Q: The target is archaeal 50S ribosomal protein L14e: MTAIETGRVCIKTRGRNAGKYCIITETIDDNYVTITGPKALNKIKTKKCNIDHLALTGKKLDIKDKATEKDVEEAIESANLTDTFKQGLKL

The starting nanobody, numbered sequentially, is: DVQLVESGGGVVQPGGSLRLSCVASGYNSSIPIAGWYRQAPGKEREKVAHIKSDGTTYYADSAKGRFTISRDESKNTVYLQMNSLRPEDTAAYYCRALDLYELYFYWGQGTLVTVSS

A: All structures and binding effects here are computed estimates, untested by experiment.

Q: The first trial makes the binder swaps Lys52Phe and Leu100Phe. Lys52, in CDR2, has no steady contact; Leu100, in CDR3, touches target Thr57 and shares a backbone hydrogen bond with target Gly58. Is the result a better or worse binder?

A: A far better one, as predicted, and it becomes the incumbent, the design to build on. The pose shifts: Phe52 covers target Ile11 and Thr13, while Phe100 keeps the backbone bond and adds packing against target Thr2 and Gly58. Binder Asp54 and Thr56 also reach target Thr13. The rings probably bury more surface, though neither earns separate credit.

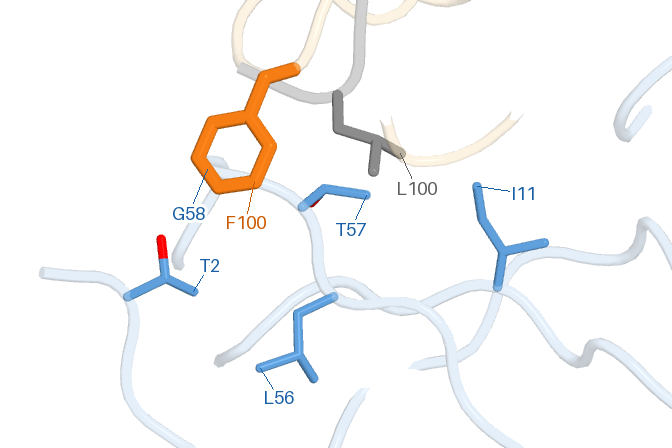
Leu100Phe beside target Thr2, Thr57 and Gly58, with the old side chain gray, the new orange and target residues blue. These views use one predicted model apiece and draw its polar contacts as dashes; the text counts only contacts that most of the models share.

Q: Binder Ser53 grazes target Ala55 and Leu56, Asp54 hydrogen-bonds to target Thr13, and Phe105 rests against target Leu89. Do Ser53Arg, Asp54Leu and Phe105Gln qualify as an improvement?

A: They don't; predicted binding drops sharply. No reliable pose emerges, perhaps because both a hydrogen-bonding group and a hydrophobic ring are removed.

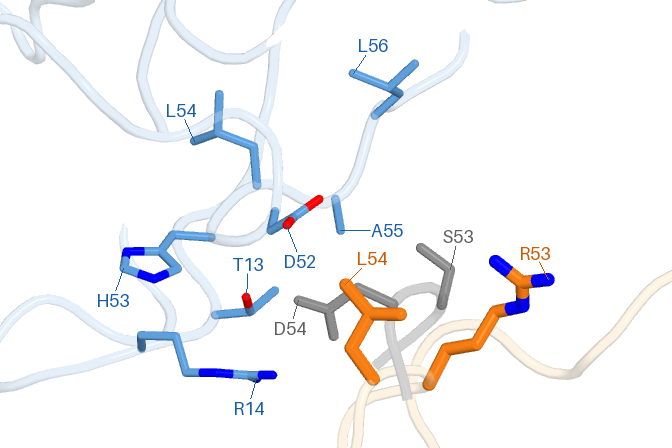
Asp54Leu and Ser53Arg near target Thr13, Ala55 and Leu56.

Q: Binder Pro32, in CDR1, skims target Ile11 and residues 55 to 57; Phe52 covers target Ile11 and Thr13. Do Pro32Lys and Phe52Tyr raise, lower or preserve binding?

A: They lower it greatly in the model, leaving the pose uncertain. A charge or hydroxyl may be costly beside nonpolar target Ile11.

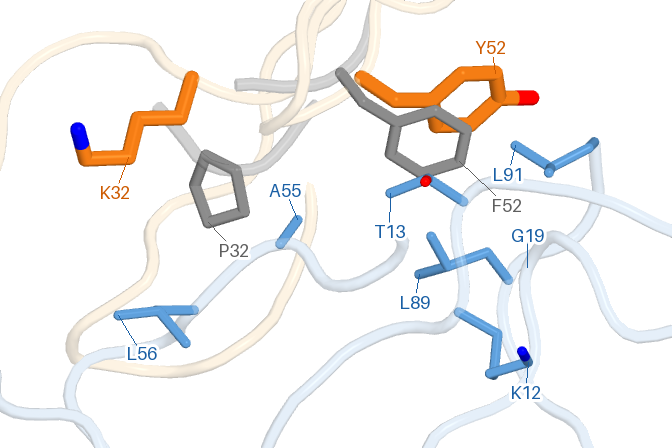
Phe52Tyr and Pro32Lys, overlaid on the earlier pose, near target Thr13, Ala55 and Leu91.

Q: At those same positions, do Pro32Leu and Phe52Leu make a better or worse binder?

A: A far worse one, by prediction. Leu32 finds no steady partner, and Leu52 only brushes target Thr13 and Leu91. Hydrophobicity alone seems insufficient here.

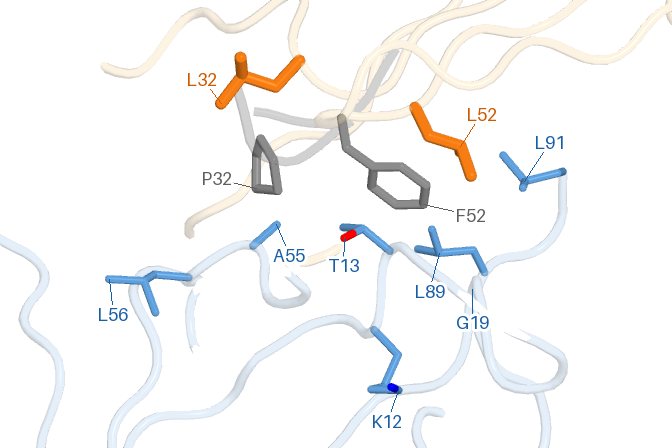
Phe52Leu and Pro32Leu near target Thr13, Ala55 and Leu91.

Q: Binder Ile33 lies against target Leu89 and Leu91, while Glu102 hardly reaches target Lys59. Do Ile33Phe and Glu102Thr qualify for keeping?

A: They do; predicted binding goes up, and both join the incumbent. The partners stay the same, so contacts don't explain the gain, though a ring may fit the two leucines more fully.

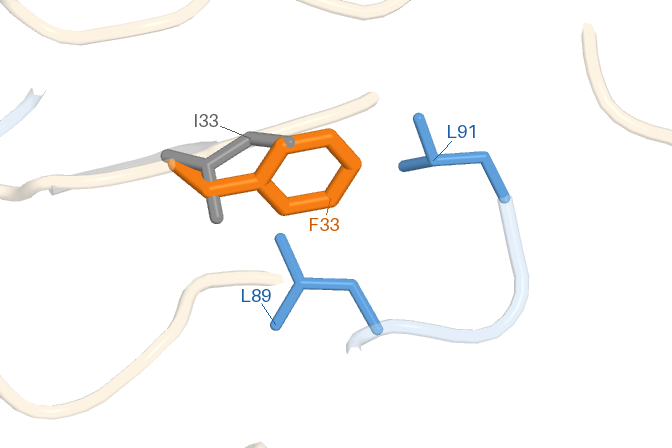
Ile33Phe beside target Leu89 and Leu91.

Q: Binder Phe33 meets both those leucines, and Leu98 meets target Leu89. What do Phe33Ile and Leu98Lys do to binding?

A: They lower it steeply in the prediction, with no dependable pose. Losing the ring and putting a charge beside a hydrophobic patch may both hurt.

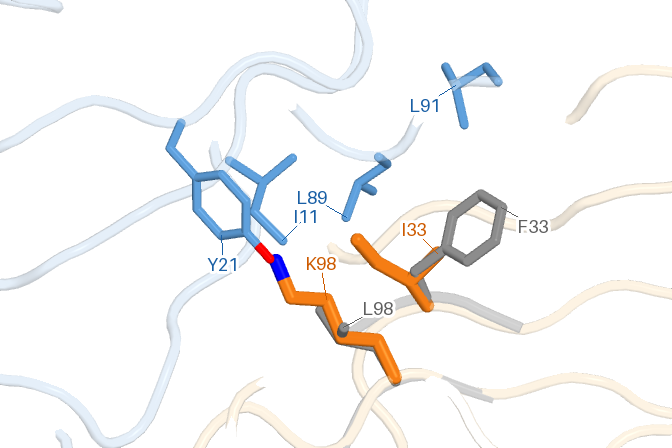
Leu98Lys and Phe33Ile, overlaid on the earlier pose, near target Leu89 and Leu91.

Q: Binder Ser53 makes only light contact, Phe100 touches target Thr2, Thr57 and Gly58, and Tyr101 touches target Gly58. Is the binder better or worse with Ser53Leu, Phe100Ala and Tyr101Ile?

A: Worse, as modeled. Leu53 and Ile101 match their predecessors' contacts, but Ala100 retains only the backbone bond, suggesting that the ring's packing matters.

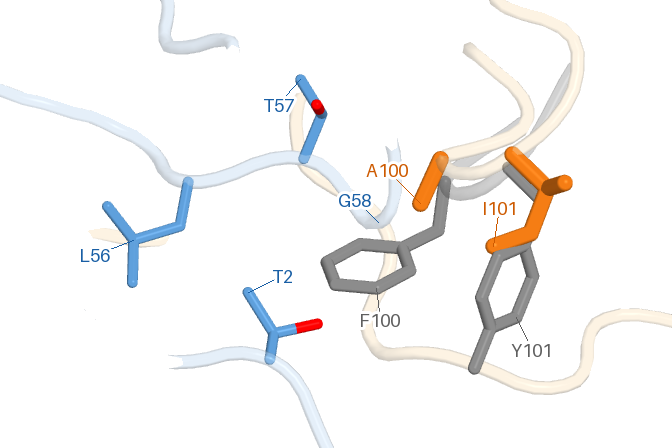
Phe100Ala and Tyr101Ile near target Thr2, Thr57 and Gly58.

Q: Binder Leu98 and Phe105 contact target Leu89; Leu103 contacts target Tyr21, Thr57 and Lys59. Do Leu98Thr, Leu103Phe and Phe105Ile earn a place?

A: They don't; computed binding falls a long way. Phe103 adds target Val9, Leu81 and Thr84, and Thr98 still meets target Leu89, but Ile105 scarcely does. Thinner hydrophobic cover there may outweigh the additions.

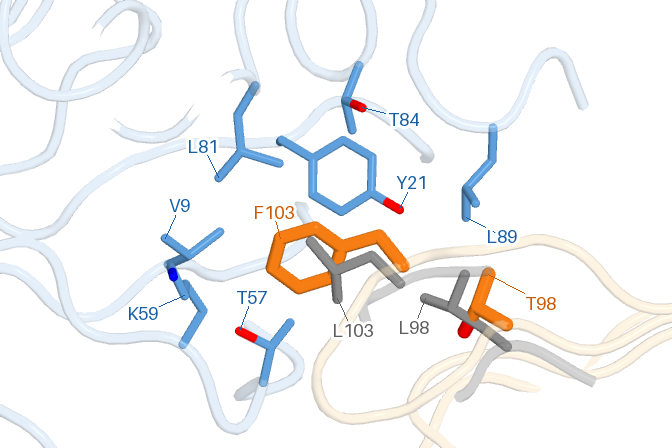
Leu103Phe and Leu98Thr near target Val9, Tyr21, Leu81 and Leu89.

Q: Binder Phe33 covers target Leu89 and Leu91, Asp54 bonds to target Thr13, and Thr102 grazes target Lys59. Do Phe33Arg, Asp54Ser and Thr102Ser raise, lower or preserve binding?

A: They are predicted to lower it severely, and the binder can't be placed with confidence. Arginine probably suits the leucines poorly, and serine may be too short to replace aspartate.

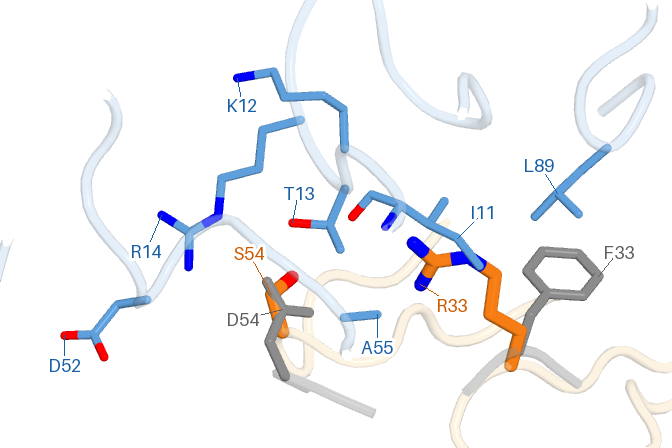
Phe33Arg and Asp54Ser, overlaid on the earlier pose, near target Ile11, Thr13 and Leu89.

Q: In the incumbent, Phe52 spans target Ile11, Thr13, Leu89 and Leu91, and Phe100 reaches target Thr2, Thr57 and Gly58. Do Phe52Met and Phe100Tyr make it better or worse?

A: Worse, by prediction. Met52 misses target Leu91, and Tyr100 trades target Thr2 for target Leu56. Both may be imperfect fits for spaces that phenylalanine fills.

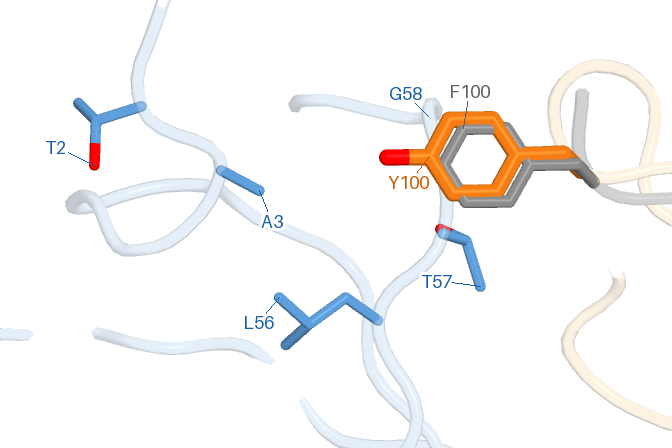
Phe100Tyr beside target Thr2, Leu56, Thr57 and Gly58.

Q: Binder His50 leans on target Leu91, and Ser53 skims target Ala55 and Leu56. If only gains count, do His50Trp and Ser53Met qualify?

A: They don't; expected binding plunges. No trustworthy pose remains, so crowding by the larger side chains is only a guess.

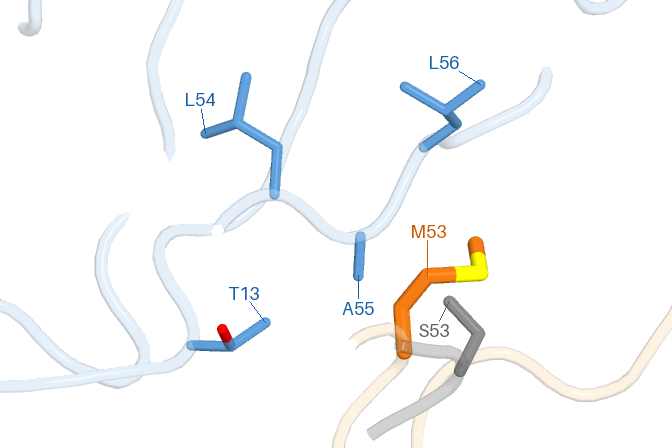
Ser53Met, overlaid on the earlier pose, near target Ala55 and Leu56.

Q: Binder Thr56 touches target Thr13 and hydrogen-bonds to target Arg14; Leu103 sits against target Tyr21, Thr57 and Lys59. How do Thr56Ile and Leu103Tyr affect binding?

A: They roughly preserve it in the model, so the incumbent stays. Ile56 touches both partners but loses the bond. Tyr103 gains one to target Thr57 and reaches target Val9 and Leu81. The changes may offset each other.

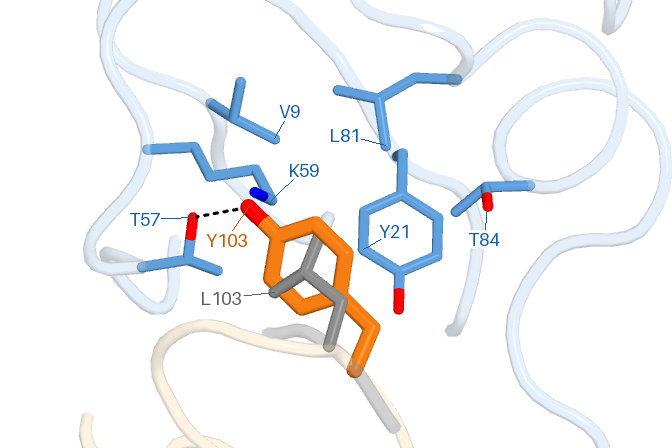
Leu103Tyr among target Val9, Tyr21, Thr57 and Leu81.

Q: Ser53Leu and Thr56Val replace the binder's lightly touching serine and that same bonded threonine. Better or worse?

A: Worse, as computed. Leu53 adds no firm contact, Val56 cannot hydrogen-bond to target Arg14 through its side chain, and binder Leu103 loses target Lys59. Apparently nothing compensates for the losses.

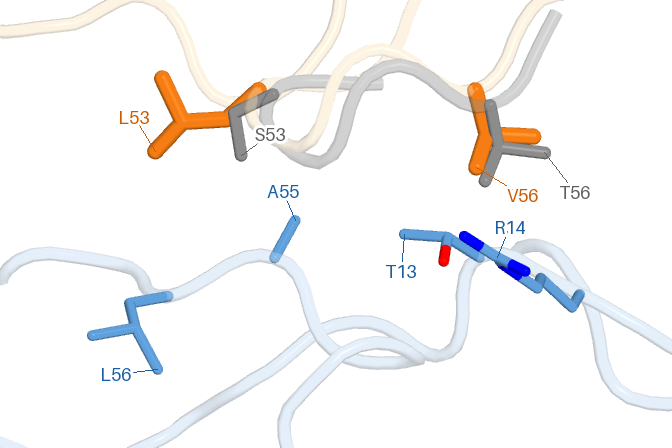
Thr56Val and Ser53Leu near target Thr13, Arg14, Ala55 and Leu56.

Q: Binder Phe33 covers target Leu89 and Leu91, Asp54 bonds to target Thr13, and Leu103 lies by target Tyr21. Do Phe33Ile, Asp54Tyr and Leu103Tyr make the cut?

A: No; predicted binding goes far down. Ile33 hardly reaches the leucines, and Tyr54 leaves target Thr13 for target Ile51 and Asp52. Tyr103 again bonds to target Thr57 and was tolerated earlier, so the other swaps are likelier causes.

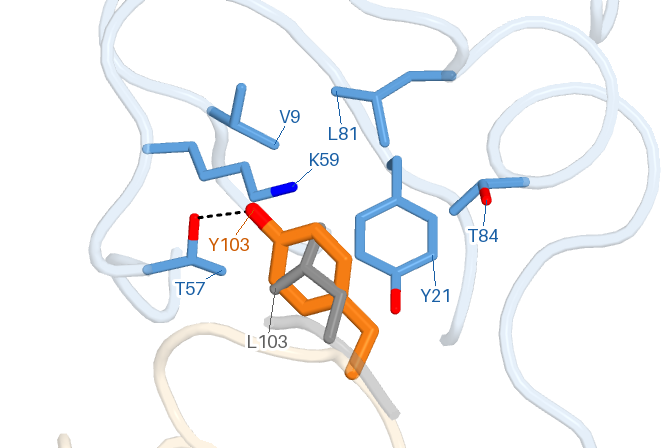
Leu103Tyr near target Tyr21, Thr57, Lys59 and Leu81.

Q: Binder Ser30 has no steady partner, while Phe33 has the target's leucine pair. Do Ser30Arg and Phe33Tyr raise, lower or preserve binding?

A: They about preserve it, by prediction, and the incumbent stands. Arg30 makes no lasting contact, and Tyr33 keeps both leucines, suggesting that either ring serves.

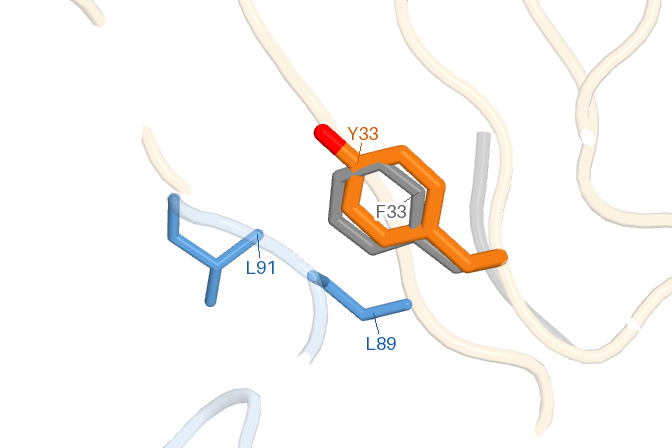
Phe33Tyr beside target Leu89 and Leu91.

Q: Binder Phe52 bridges target Ile11, Thr13 and that leucine pair; Phe100 rests on target Thr2, Thr57 and Gly58. Do Phe52Gly and Phe100Tyr give a better or worse binder?

A: A far worse one in the model, without a credible pose. The same Tyr100 paired with Met52 fares less badly, which points to the missing side chain at binder position 52.

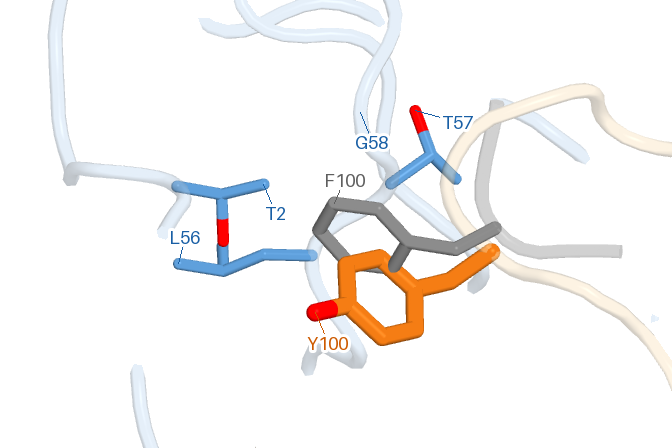
Phe100Tyr near target Thr2, Leu56, Thr57 and Gly58.

Q: With binder Phe33 on the target's leucine pair and Tyr101 on target Gly58, do Phe33Leu and Tyr101Ser qualify as a gain?

A: They don't; predicted binding goes down. Leu33 keeps only target Leu91, and Ser101 merely brushes target Lys59. The smaller side chains probably cover too little.

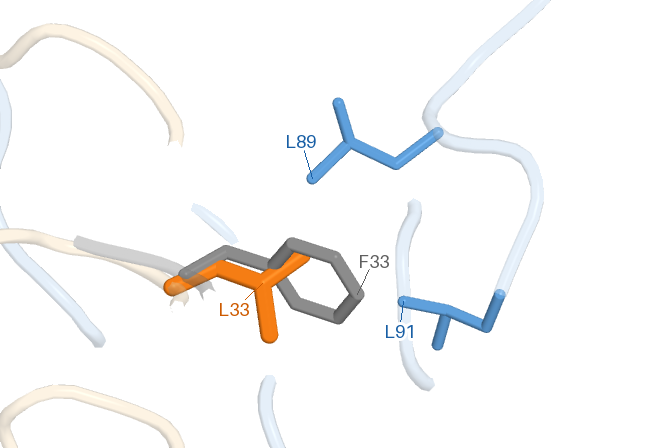
Phe33Leu beside target Leu89 and Leu91.

Q: Phe52Val and Asp54Leu replace the binder's bridging ring and the aspartate bonded to target Thr13. Which way does binding go?

A: Far lower, as modeled. Val52 touches only target Thr13 and Ala55, while Leu54 moves to target Ile4, Ile51 and Leu56. Binder Thr56 loses both partners, suggesting that CDR2 slips without its anchors.

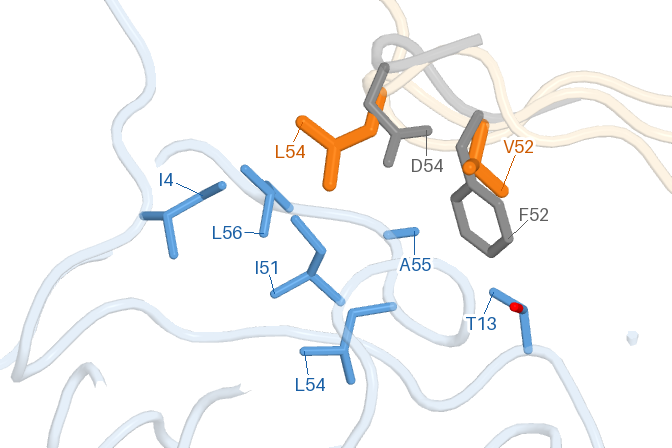
Phe52Val and Asp54Leu, with the old binder overlaid on the new pose, near target Ile4, Thr13, Ile51 and Ala55.

Q: Binder Pro32 skims target Ile11, Ala55 and Leu56, Ser53 skims the latter two, and Asp54 bonds to target Thr13. Is the binder better or worse with Pro32Val, Ser53Asn and Asp54Asn?

A: Better, by prediction, and all three enter the incumbent. Val32 settles against target Ile11, and Asn53 hydrogen-bonds to the backbone of target Leu56. Asn54 keeps the bond to target Thr13 and adds others to the backbone of target Asp52 and Leu54. Amides both donate and accept hydrogen bonds, which probably suits this exposed backbone, though no swap is isolated.

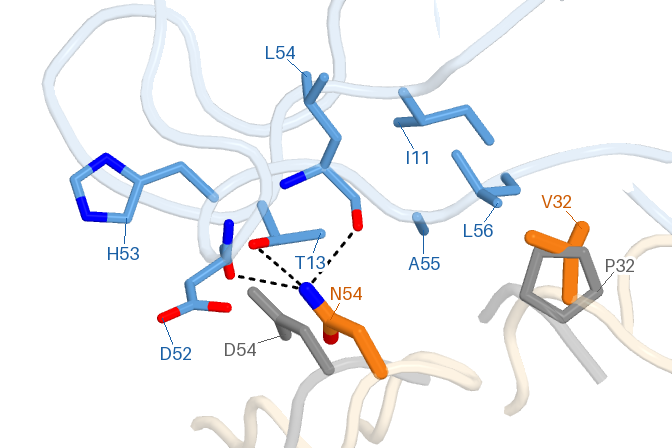
Asp54Asn and Pro32Val near target Ile11, Thr13, Asp52 and Leu54.

Q: Which design is best overall?

A: This incumbent, predicted to bind far better than the start. It carries Pro32Val, Ile33Phe, Lys52Phe, Ser53Asn, Asp54Asn, Leu100Phe and Glu102Thr: DVQLVESGGGVVQPGGSLRLSCVASGYNSSIVFAGWYRQAPGKEREKVAHIFNNGTTYYADSAKGRFTISRDESKNTVYLQMNSLRPEDTAAYYCRALDFYTLYFYWGQGTLVTVSS

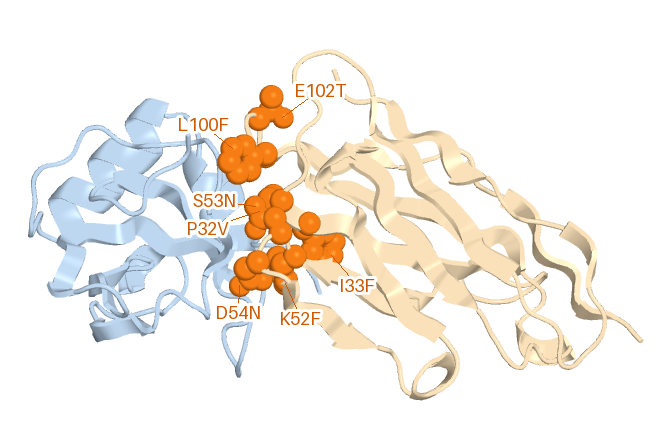
The final complex, with the target pale blue, the binder pale orange and side chains that differ from the start as orange spheres.

Q: What does this target want from a binder?

A: The predictions favor hydrophobic cover over target Ile11, Leu89 and Leu91: phenylalanine at binder position 52 and phenylalanine or tyrosine at 33, supported by binder Val32, His50, Leu98 and Phe105. Binder Lys47, in the framework, bonds to the backbone of target Leu91.

Around target Thr13 and the backbone of target residues 52 to 56, they favor compact hydrogen-bonding side chains, namely binder Asn53, Asn54 and Thr56. In CDR3, they favor Phe100 lying along target Thr57 and Gly58 with its backbone bond intact, while Leu103 suffices against target Tyr21.

Since the swaps come in groups, individual preferences remain inferences. Still, the predictions argue against shrinking the rings at binder positions 33, 52 and 100, placing charges beside the hydrophobic patch, or putting leucine or tyrosine at binder position 54.